# Shaping a minibinder against a DUF5655 protein

The starting design is a 64-residue minibinder, and its target is a DUF5655 domain-containing protein from Betaproteobacteria.

Target sequence: MVFASDQNKSSEYQALLRCFVSYADKTEIIETIAHERGYEVKPTDIGGRFTFKAVMIGTSTKINHISLYAYFQATPKDLPIHEAIYRGPFAPSQIPVLITPYNHLYAGEVERELKYHCELSKVKK

Starting binder sequence: GEEQASNPKTEEEAFEMMFHMLLEEHGAEDPDDDYERIFSPEELEEIRQEARENFERLQALLAA

Modelled complex:
């Protein structure tokens, strides 16, 4: 309800980024809140083939930018295949809103497909 | 906000994405950072060489 979202106090609510990341017909949900520095966020293993990292930079009430990273797993260091950056301002609401397209990413062959999309919302702390 | 996404279609685009992500890892975490104010020319060249090495590793893996 739009009226309810307009009454939220900043001290009680925070932005939540929720990413749905799929590989080999399995979907992982990766959630993040705002961080001051991006290196506080650790990448998530996706099916032993990719990693995914979602970074939201700002405070609980003011988001500067969102950065999304996908990597192909490799030694000694995973190798990037995708970066997406979304700059503020943002107006999160209690109803989640899609902020990315439905992405299809490939590491060479079509069988190595990573799919993802992300939603932004405002949730109670 | 404004979207900036890189799904590189060419070798140049892939290299530029890798270089940009390395700059972030080395401390240019704000998308509006001025790299020439943050890094010396020597540091930029070192990061560029690392990006080239990573690009070559990825190409070799994808070809296998």
């Amino acid at each position: 309800m739009v009226f309810a979202s307009d009454q939220n106090k900043s001290s009680e609510y925070q932005a939540l980024l929720r990413c749905f990341v799929s590989y080999a017909d399995k979907t992982e949900i990766i959630e993040t809140i705002a961080h001051e520095r991006g290196y506080e966020v650790k990448p998530t293993d996706i099916g032993g083939r990719f990693t995914f990292k979602a970074v939201m930079i700002g405070t609980s009430t003011k988001i500067n930018h969102i950065s999304l990273y996908a990597y192909f797993q490799a030694t000694p260091k995973d190798l990037p295949i995708h970066e997406a950056i979304y700059r503020g301002p943002f107006a999160p609401s209690q109803i989640p809103v899609l902020i990315t397209p439905y992405n299809h990413l490939y590491a060479g062959e079509v069988e190595r497909e990573l799919k993802y999309h992300c939603e932004l919302s405002k949730v109670k702390k | 906000g404004e979207e900036q996404a890189s799904n590189p279609k060419t070798e140049e685009e892939a290299f530029e994405m890798m270089f940009h992500m390395l700059l972030e890892e080395h401390g240019a975490e704000d998308p509006d950072d001025d790299y020439e104010r943050i890094f010396s020319p020597e540091e930029l060249e070192e990061i560029r060489q690392e990006a080239r090495e990573n690009f070559e590793r990825l190409q070799a893996l994808l070809a296998a």

The binder's N-terminal strand pairs with the target's backbone at Ile85 and Arg87. Its first helix lies across target Tyr69 and Pro80 through Glu83, the following loop reaches target Arg87, and its second helix covers target Lys77 and Leu79.

All structures and binding outcomes here are computed, and none has been tested by experiment. Each variant is built on the best design so far and compared with it. Changes are always in the binder.

## The N-terminal strand and the helices

Ala5→Arg replaces a small loop residue that rests against target Ala84. By the model, this variant is less likely to bind. The arginine forms a salt bridge and a backbone hydrogen bond with target Glu83, but binder Pro31 loses its backbone bond to target Arg87. The new charge pair may not repay the disturbance elsewhere.

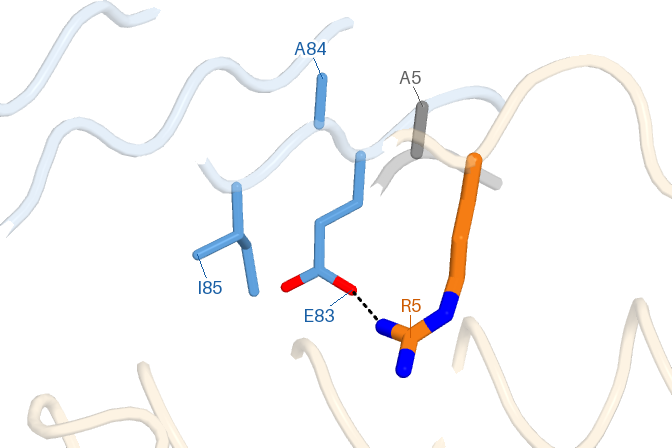
Ala5→Arg near target Glu83, Ala84 and Ile85, with the old side chain gray, the new one orange and target residues blue. The close-ups each come from a single predicted structure, whose polar contacts are dashed; the text follows the consensus of the predictions, so the two can differ.

Leu58→Pro alters a second-helix residue that touches target Leu79. Predicted chances of binding fall sharply, and the model finds no reliable placement for the binder. Proline cannot donate the backbone hydrogen bond a helix needs, so it probably distorts this one.

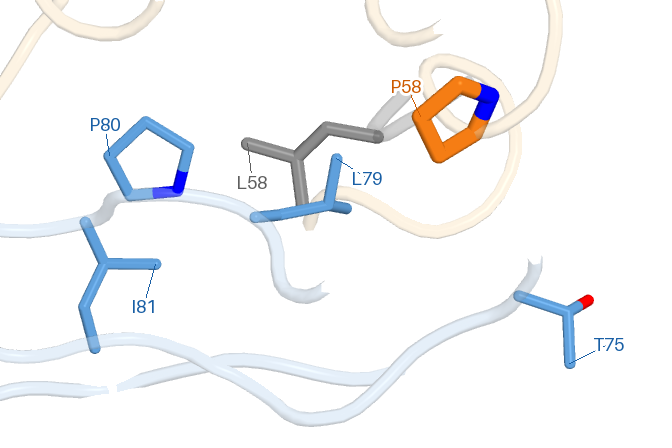
Leu58→Pro beside target Thr75, Leu79, Pro80 and Ile81.

Glu2→Phe changes a strand residue whose backbone pairs with target Arg87. The model rates the result less likely to bind. Phenylalanine reaches target Phe90 and Ile99, but the backbone bond disappears, and the hydrophobic contact seems a poor trade.

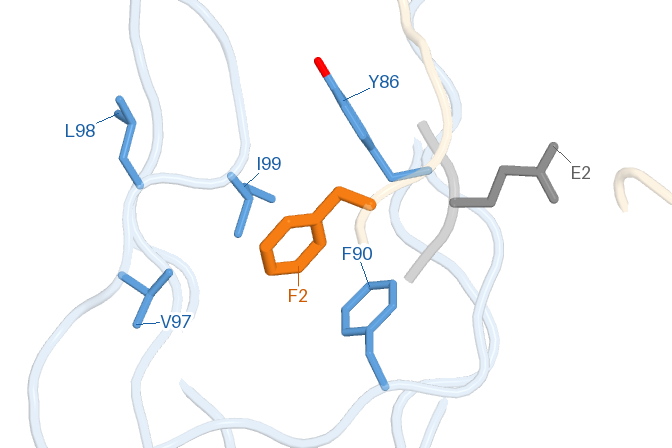
Glu2→Phe near target Tyr86, Phe90 and Ile99, with the old binder laid onto the new pose.

Met17→His + Arg57→Leu involves both helices. Met17 lies along target Pro80 through Glu83, while Arg57 touches target Leu79 and hydrogen-bonds to the backbone of Thr75 and Lys77. Binding becomes far less likely in the model, with no dependable pose. Histidine is more polar and rigid than methionine, and leucine's side chain cannot hydrogen-bond, so either could be responsible.

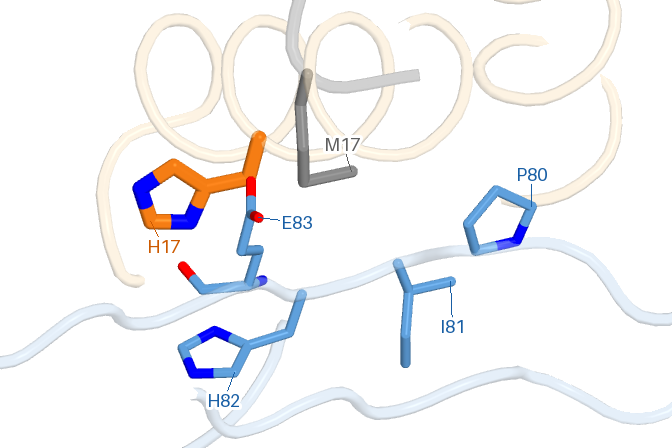
Met17→His against target Pro80, Ile81, His82 and Glu83.

In Met21→Ile + Glu29→Asp, the methionine sits among target Tyr69, Tyr71, Pro80 and Glu83, and the glutamate only grazes target Arg37 through Tyr39 and His65. This pair is more likely to bind, by the model, and becomes the best design so far. Ile21 keeps the old contacts except Tyr71, and Asp29 gains a hydrogen bond to target His65 involving the backbone. A less flexible side chain at 21 may fit more snugly, though this variant cannot separate the changes.

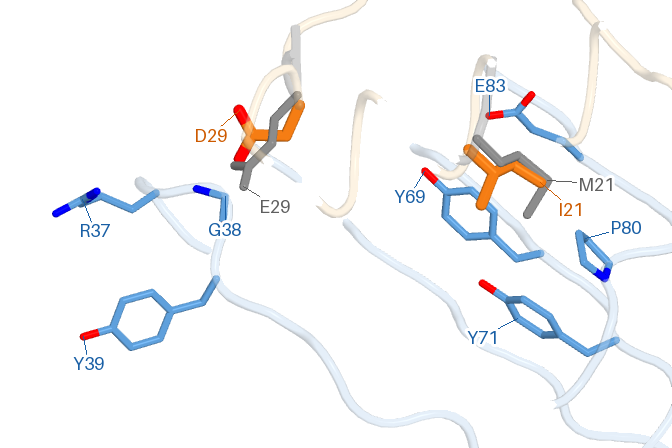
Met21→Ile + Glu29→Asp with target Arg37, Tyr39, Tyr69, Tyr71, Pro80 and Glu83.

Gly1→Trp + Arg57→Gln replaces a terminal glycine that brushes target Gly88 and Pro89, along with the arginine bonded to the target's Thr75 and Lys77 backbone. The modelled likelihood of binding stays about the same, so neither change is kept. Trp1 settles against target Tyr86, Phe90 and Ile99. Gln57 still reaches Thr75 and Leu79 but lets go of Lys77. The changes may offset each other, or both may matter little.

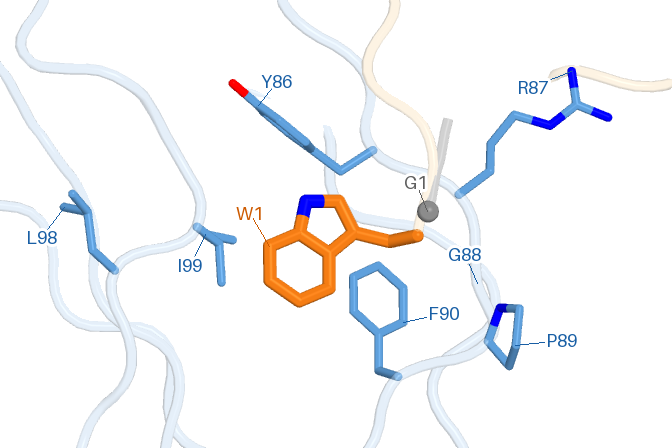
Gly1→Trp near target Tyr86, Gly88, Pro89, Phe90 and Ile99.

Asn54→Tyr + Leu62→Met lies within the second helix, where Asn54 meets target Leu79 and Leu62 meets target Ala107 and Gly108. The variant is predicted to be less likely to bind. Tyr54 leaves Leu79 to contact and hydrogen-bond with target Lys77, Met62 keeps only Ala107, and binder Leu58 loses touch with target Ile81. The helix appears less well seated.

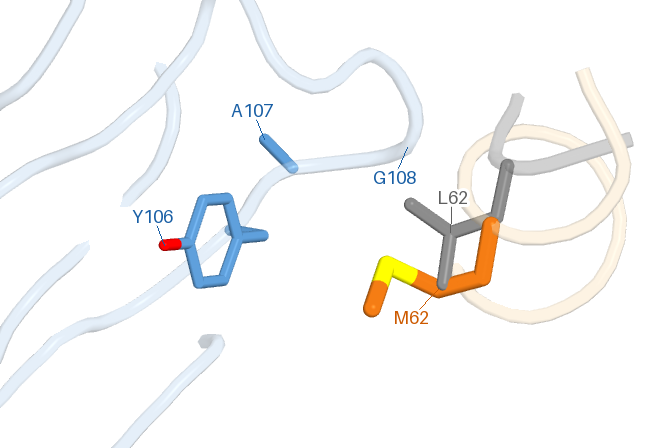
Leu62→Met by target Tyr106, Ala107 and Gly108, with the old binder laid onto the new pose.

## The first helix over target Tyr69

Ile21→Val + Glu24→Asp shortens two side chains. Ile21 touches target Tyr69, Pro80 and Glu83, while Glu24 hydrogen-bonds to Tyr69 near the like-charged Glu83. The model finds binding about as likely as before, and the pair is set aside. Both residues keep their partners, which may explain the tolerance. Elsewhere, binder Asp29 gains a salt bridge to target Arg37, and binder Met17 slips off target His82.

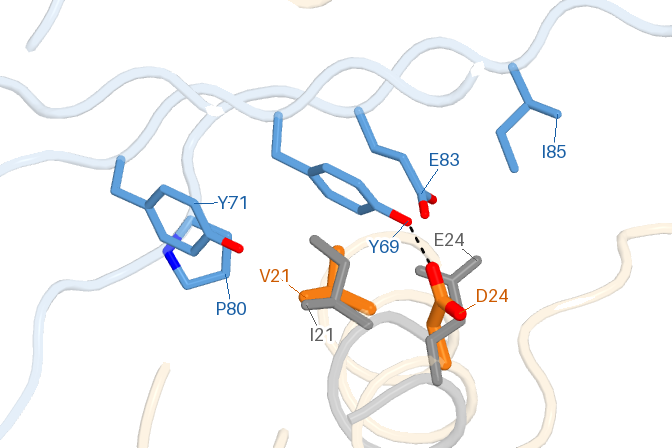
Ile21→Val + Glu24→Asp over target Tyr69, Tyr71, Pro80, Glu83 and Ile85.

Ile21→Met restores the original residue at that same Tyr69 and Pro80 patch, leaving Asp29 in place. By the model, it is much less likely to bind. Methionine regains target Tyr71, so wider contact does not mean a better fit. This variant isolates the benefit of isoleucine and, together with the valine result, suggests that the site suits a compact, β-branched side chain.

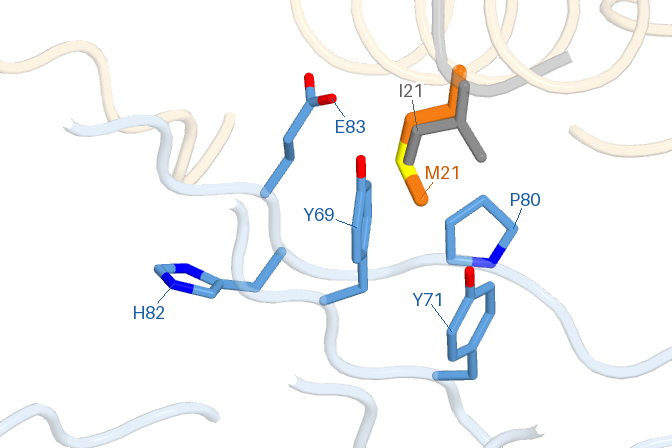
Ile21→Met among target Tyr69, Tyr71, Pro80, His82 and Glu83.

Glu25→Arg + Asp32→Asn replaces acids that form salt bridges with target Lys77 and Arg87, respectively. The predicted likelihood of binding drops steeply. Arg25 merely skims target Tyr71, while Asn32 holds Arg87 through a hydrogen bond and packing. Binder Glu24 gains a salt bridge to target Lys53, but the N-terminal strand loses its pairing. Removing negative charge opposite basic residues is a plausible cause, though the blame cannot be divided.

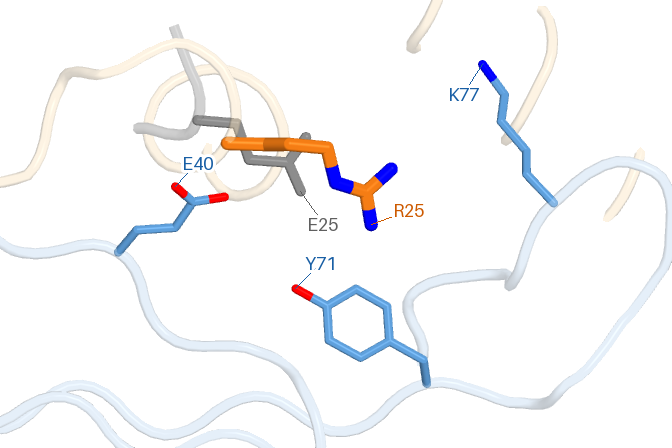
Glu25→Arg near target Glu40, Tyr71 and Lys77.

## The N-terminal segment and the helix faces

Gly1→Glu puts an acid at the tip that lightly touches target Gly88 and Pro89. The model judges this variant far more likely to bind, and it is carried forward. Glu1 itself has no lasting target contact. The strand gives up its pairing with target Ile85 and Arg87, while binder Ala5 meets target Tyr106 and binder Ser6 hydrogen-bonds to target Asn103. The benefit may come from this rearrangement, but the contacts do not show why glutamate prompts it.

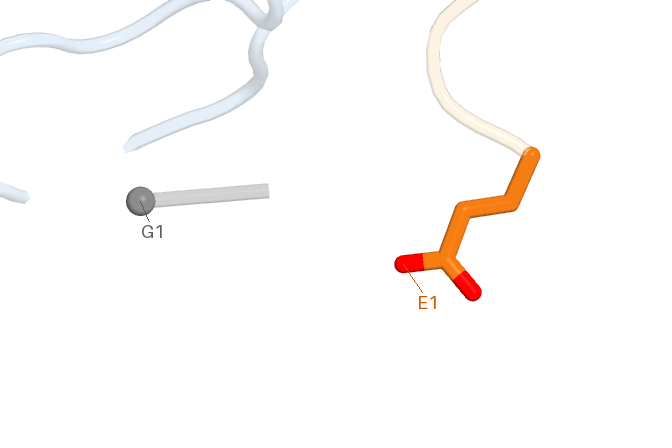
Gly1→Glu, with the old binder laid onto the new pose and no target residue close enough to draw.

Glu24→Asp + Asn54→Phe changes the glutamate that rests on and hydrogen-bonds to target Tyr69, and the asparagine against target Leu79. Binding is now far less likely by the model, which cannot place the binder with confidence. Asp24 was tolerated earlier, whereas an aromatic ring at 54 appeared in another setback. Bulk at 54 is therefore the stronger suspect, although neither change has been tried alone.

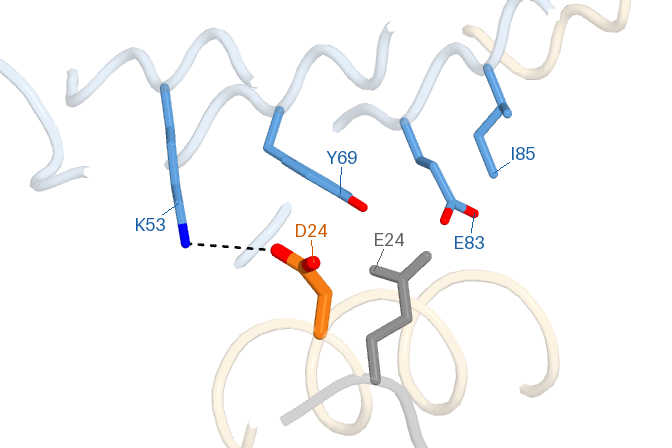
Glu24→Asp beside target Lys53, Tyr69, Glu83 and Ile85.

Asn7→Ser shortens a loop residue that now lies against target Leu105 and Tyr106 and hydrogen-bonds to the Tyr106 backbone. The model makes this variant less likely to bind. Serine has only glancing contacts, binder Ala5 leaves Tyr106, and binder Ser6 loses its bonds to target His104. Asparagine's longer reach probably helps hold the whole segment down.

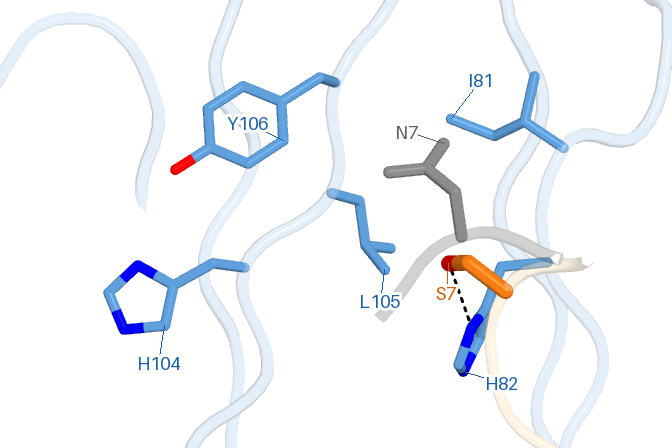
Asn7→Ser near target Ile81, His82, His104, Leu105 and Tyr106.

## The connecting loop and the flanking contacts

Glu2→Asn + Pro31→Trp pairs a residue that currently has no stable partner with the proline nestled against target His65, Ile85 and Arg87. Modelled prospects of binding decline greatly. The pose shifts, Trp31 finds no steady contact, and Asn2 only skirts target Ile85 through Gly88. Binder Ala5 and Ser6 also lose their holds on target Tyr106 and Asn103. Losing proline's compact, rigid fit seems the likelier cause, though it is not isolated.

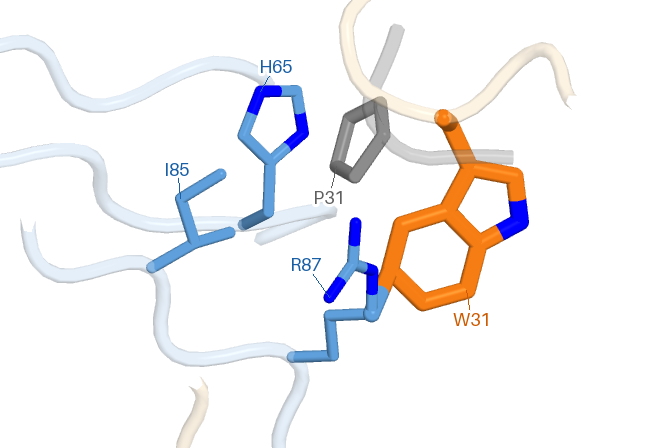
Pro31→Trp by target His65, Ile85 and Arg87.

Asp30→Glu lengthens a loop residue with no persistent target contact. The model sees essentially no difference in the likelihood of binding, and Asp30 stays. Glutamate just reaches target Asn64 and His65, apparently too lightly to matter.

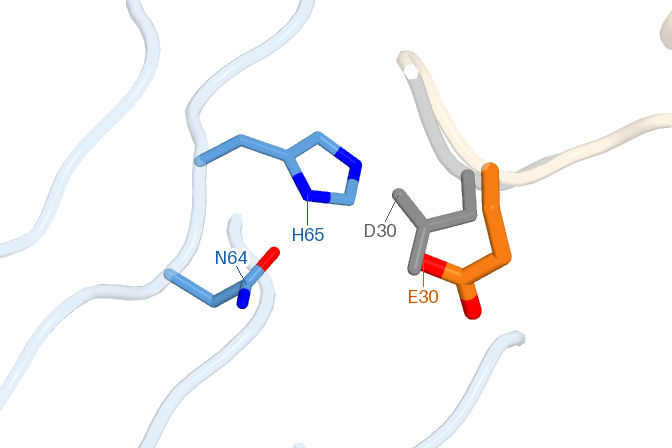
Asp30→Glu near target Asn64 and His65.

Leu23→Ala + Asp29→Glu trims a first-helix residue without a steady target partner and restores the original residue at 29, where aspartate grazes target Gly38 and His65. The combination is more likely to bind, by the model, and becomes the best design so far. Ala23 stays clear of the target, while Glu29 lies against target Arg37 and forms a salt bridge. The pose shifts, trading contacts at binder Ala5 and Ser6 for new ones between the first three binder residues and target Pro101, Tyr102 and His104. Either change could drive this reseating.

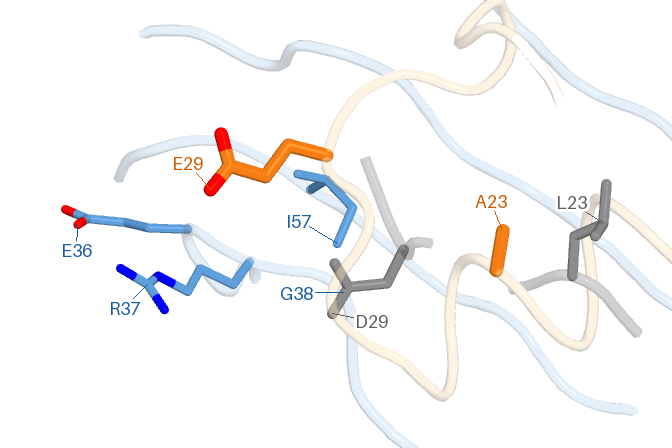
Leu23→Ala + Asp29→Glu with target Glu36, Arg37, Gly38 and Ile57, the old binder laid onto the new pose.

Glu29→Thr removes the charge facing target Arg37. Binding remains about equally likely in the model, so glutamate is retained. Threonine still touches Arg37 and adds target Ile57. The salt bridge thus seems dispensable, perhaps because packing can stand in for it.

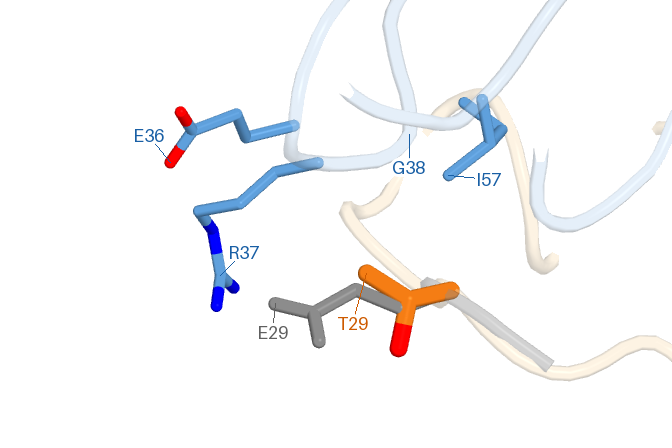
Glu29→Thr beside target Glu36, Arg37, Gly38 and Ile57.

Ala5→Gly + Arg57→Glu acts on both flanks. Ala5 now touches target Asn103 and Leu105 and pairs with the His104 backbone, while Arg57 still bonds to the target's Thr75 and Lys77 backbone. By the model, the variant is much less likely to bind. Gly5 loses its contacts, the first three binder residues lose their holds around target Tyr102, and Glu57 keeps only Leu79. Glycine may loosen the strand, and glutamate cannot donate hydrogen bonds to backbone carbonyls, so both could contribute.

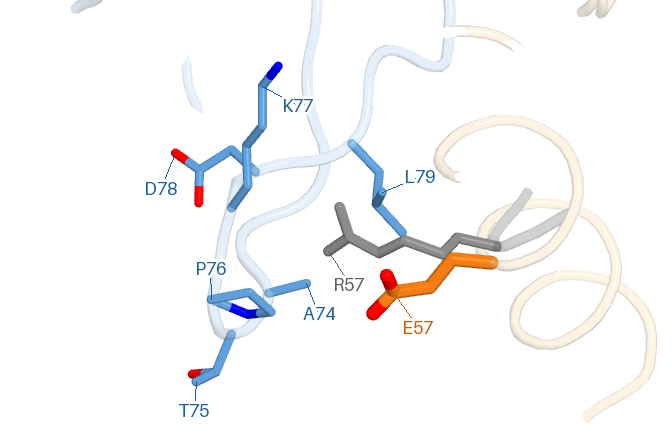
Arg57→Glu along the target stretch from Ala74 to Leu79.

## What the target asks of a binder

The best design overall is the one produced by Leu23→Ala + Asp29→Glu. It differs from the start by Gly1→Glu + Met21→Ile + Leu23→Ala, has a confidently predicted interface, and is far more likely to bind, by the model.

Final binder sequence: EEEQASNPKTEEEAFEMMFHILAEEHGAEDPDDDYERIFSPEELEEIRQEARENFERLQALLAA

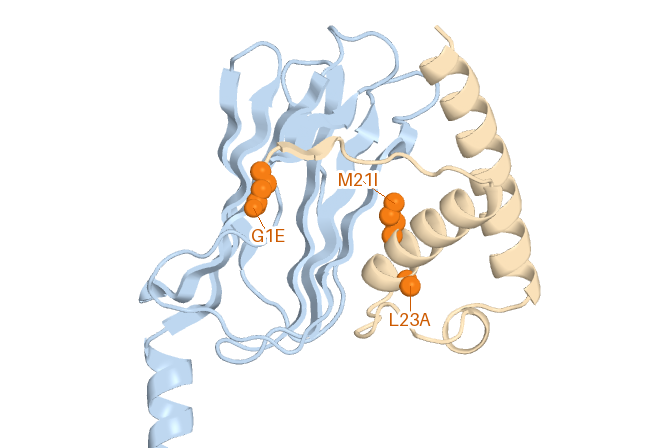
The whole final complex, with the target pale blue, the binder pale orange and side chains that differ from the start shown as orange spheres.

The predictions favor a compact, branched hydrophobic residue at binder position 21 over target Tyr69 and Pro80, with Met17 alongside and an acid at 24 hydrogen-bonding to Tyr69. At the N-terminus they favor Glu1, Ala5 and Asn7, with the strand paired along target Tyr102 to His104.

In and near the connecting loop, they favor keeping Pro31 against target His65, Ile85 and Arg87, and acids at 25 and 32, which end up facing target Lys53 and Arg87. Positions 29 and 30 appear more forgiving. The second helix seems to need a modest side chain at 54, a hydrogen-bond donor at 57 for the target backbone around Thr75, and an intact helix through Leu58. Several of these preferences rest on paired changes and are less certain.

The predictions argue against proline at 58, methionine at 21, arginine at 5, and aromatic bulk at 2, 31 or 54. An added contact is worth judging by its effect on the rest of the interface, since several variants gain one and still fare worse.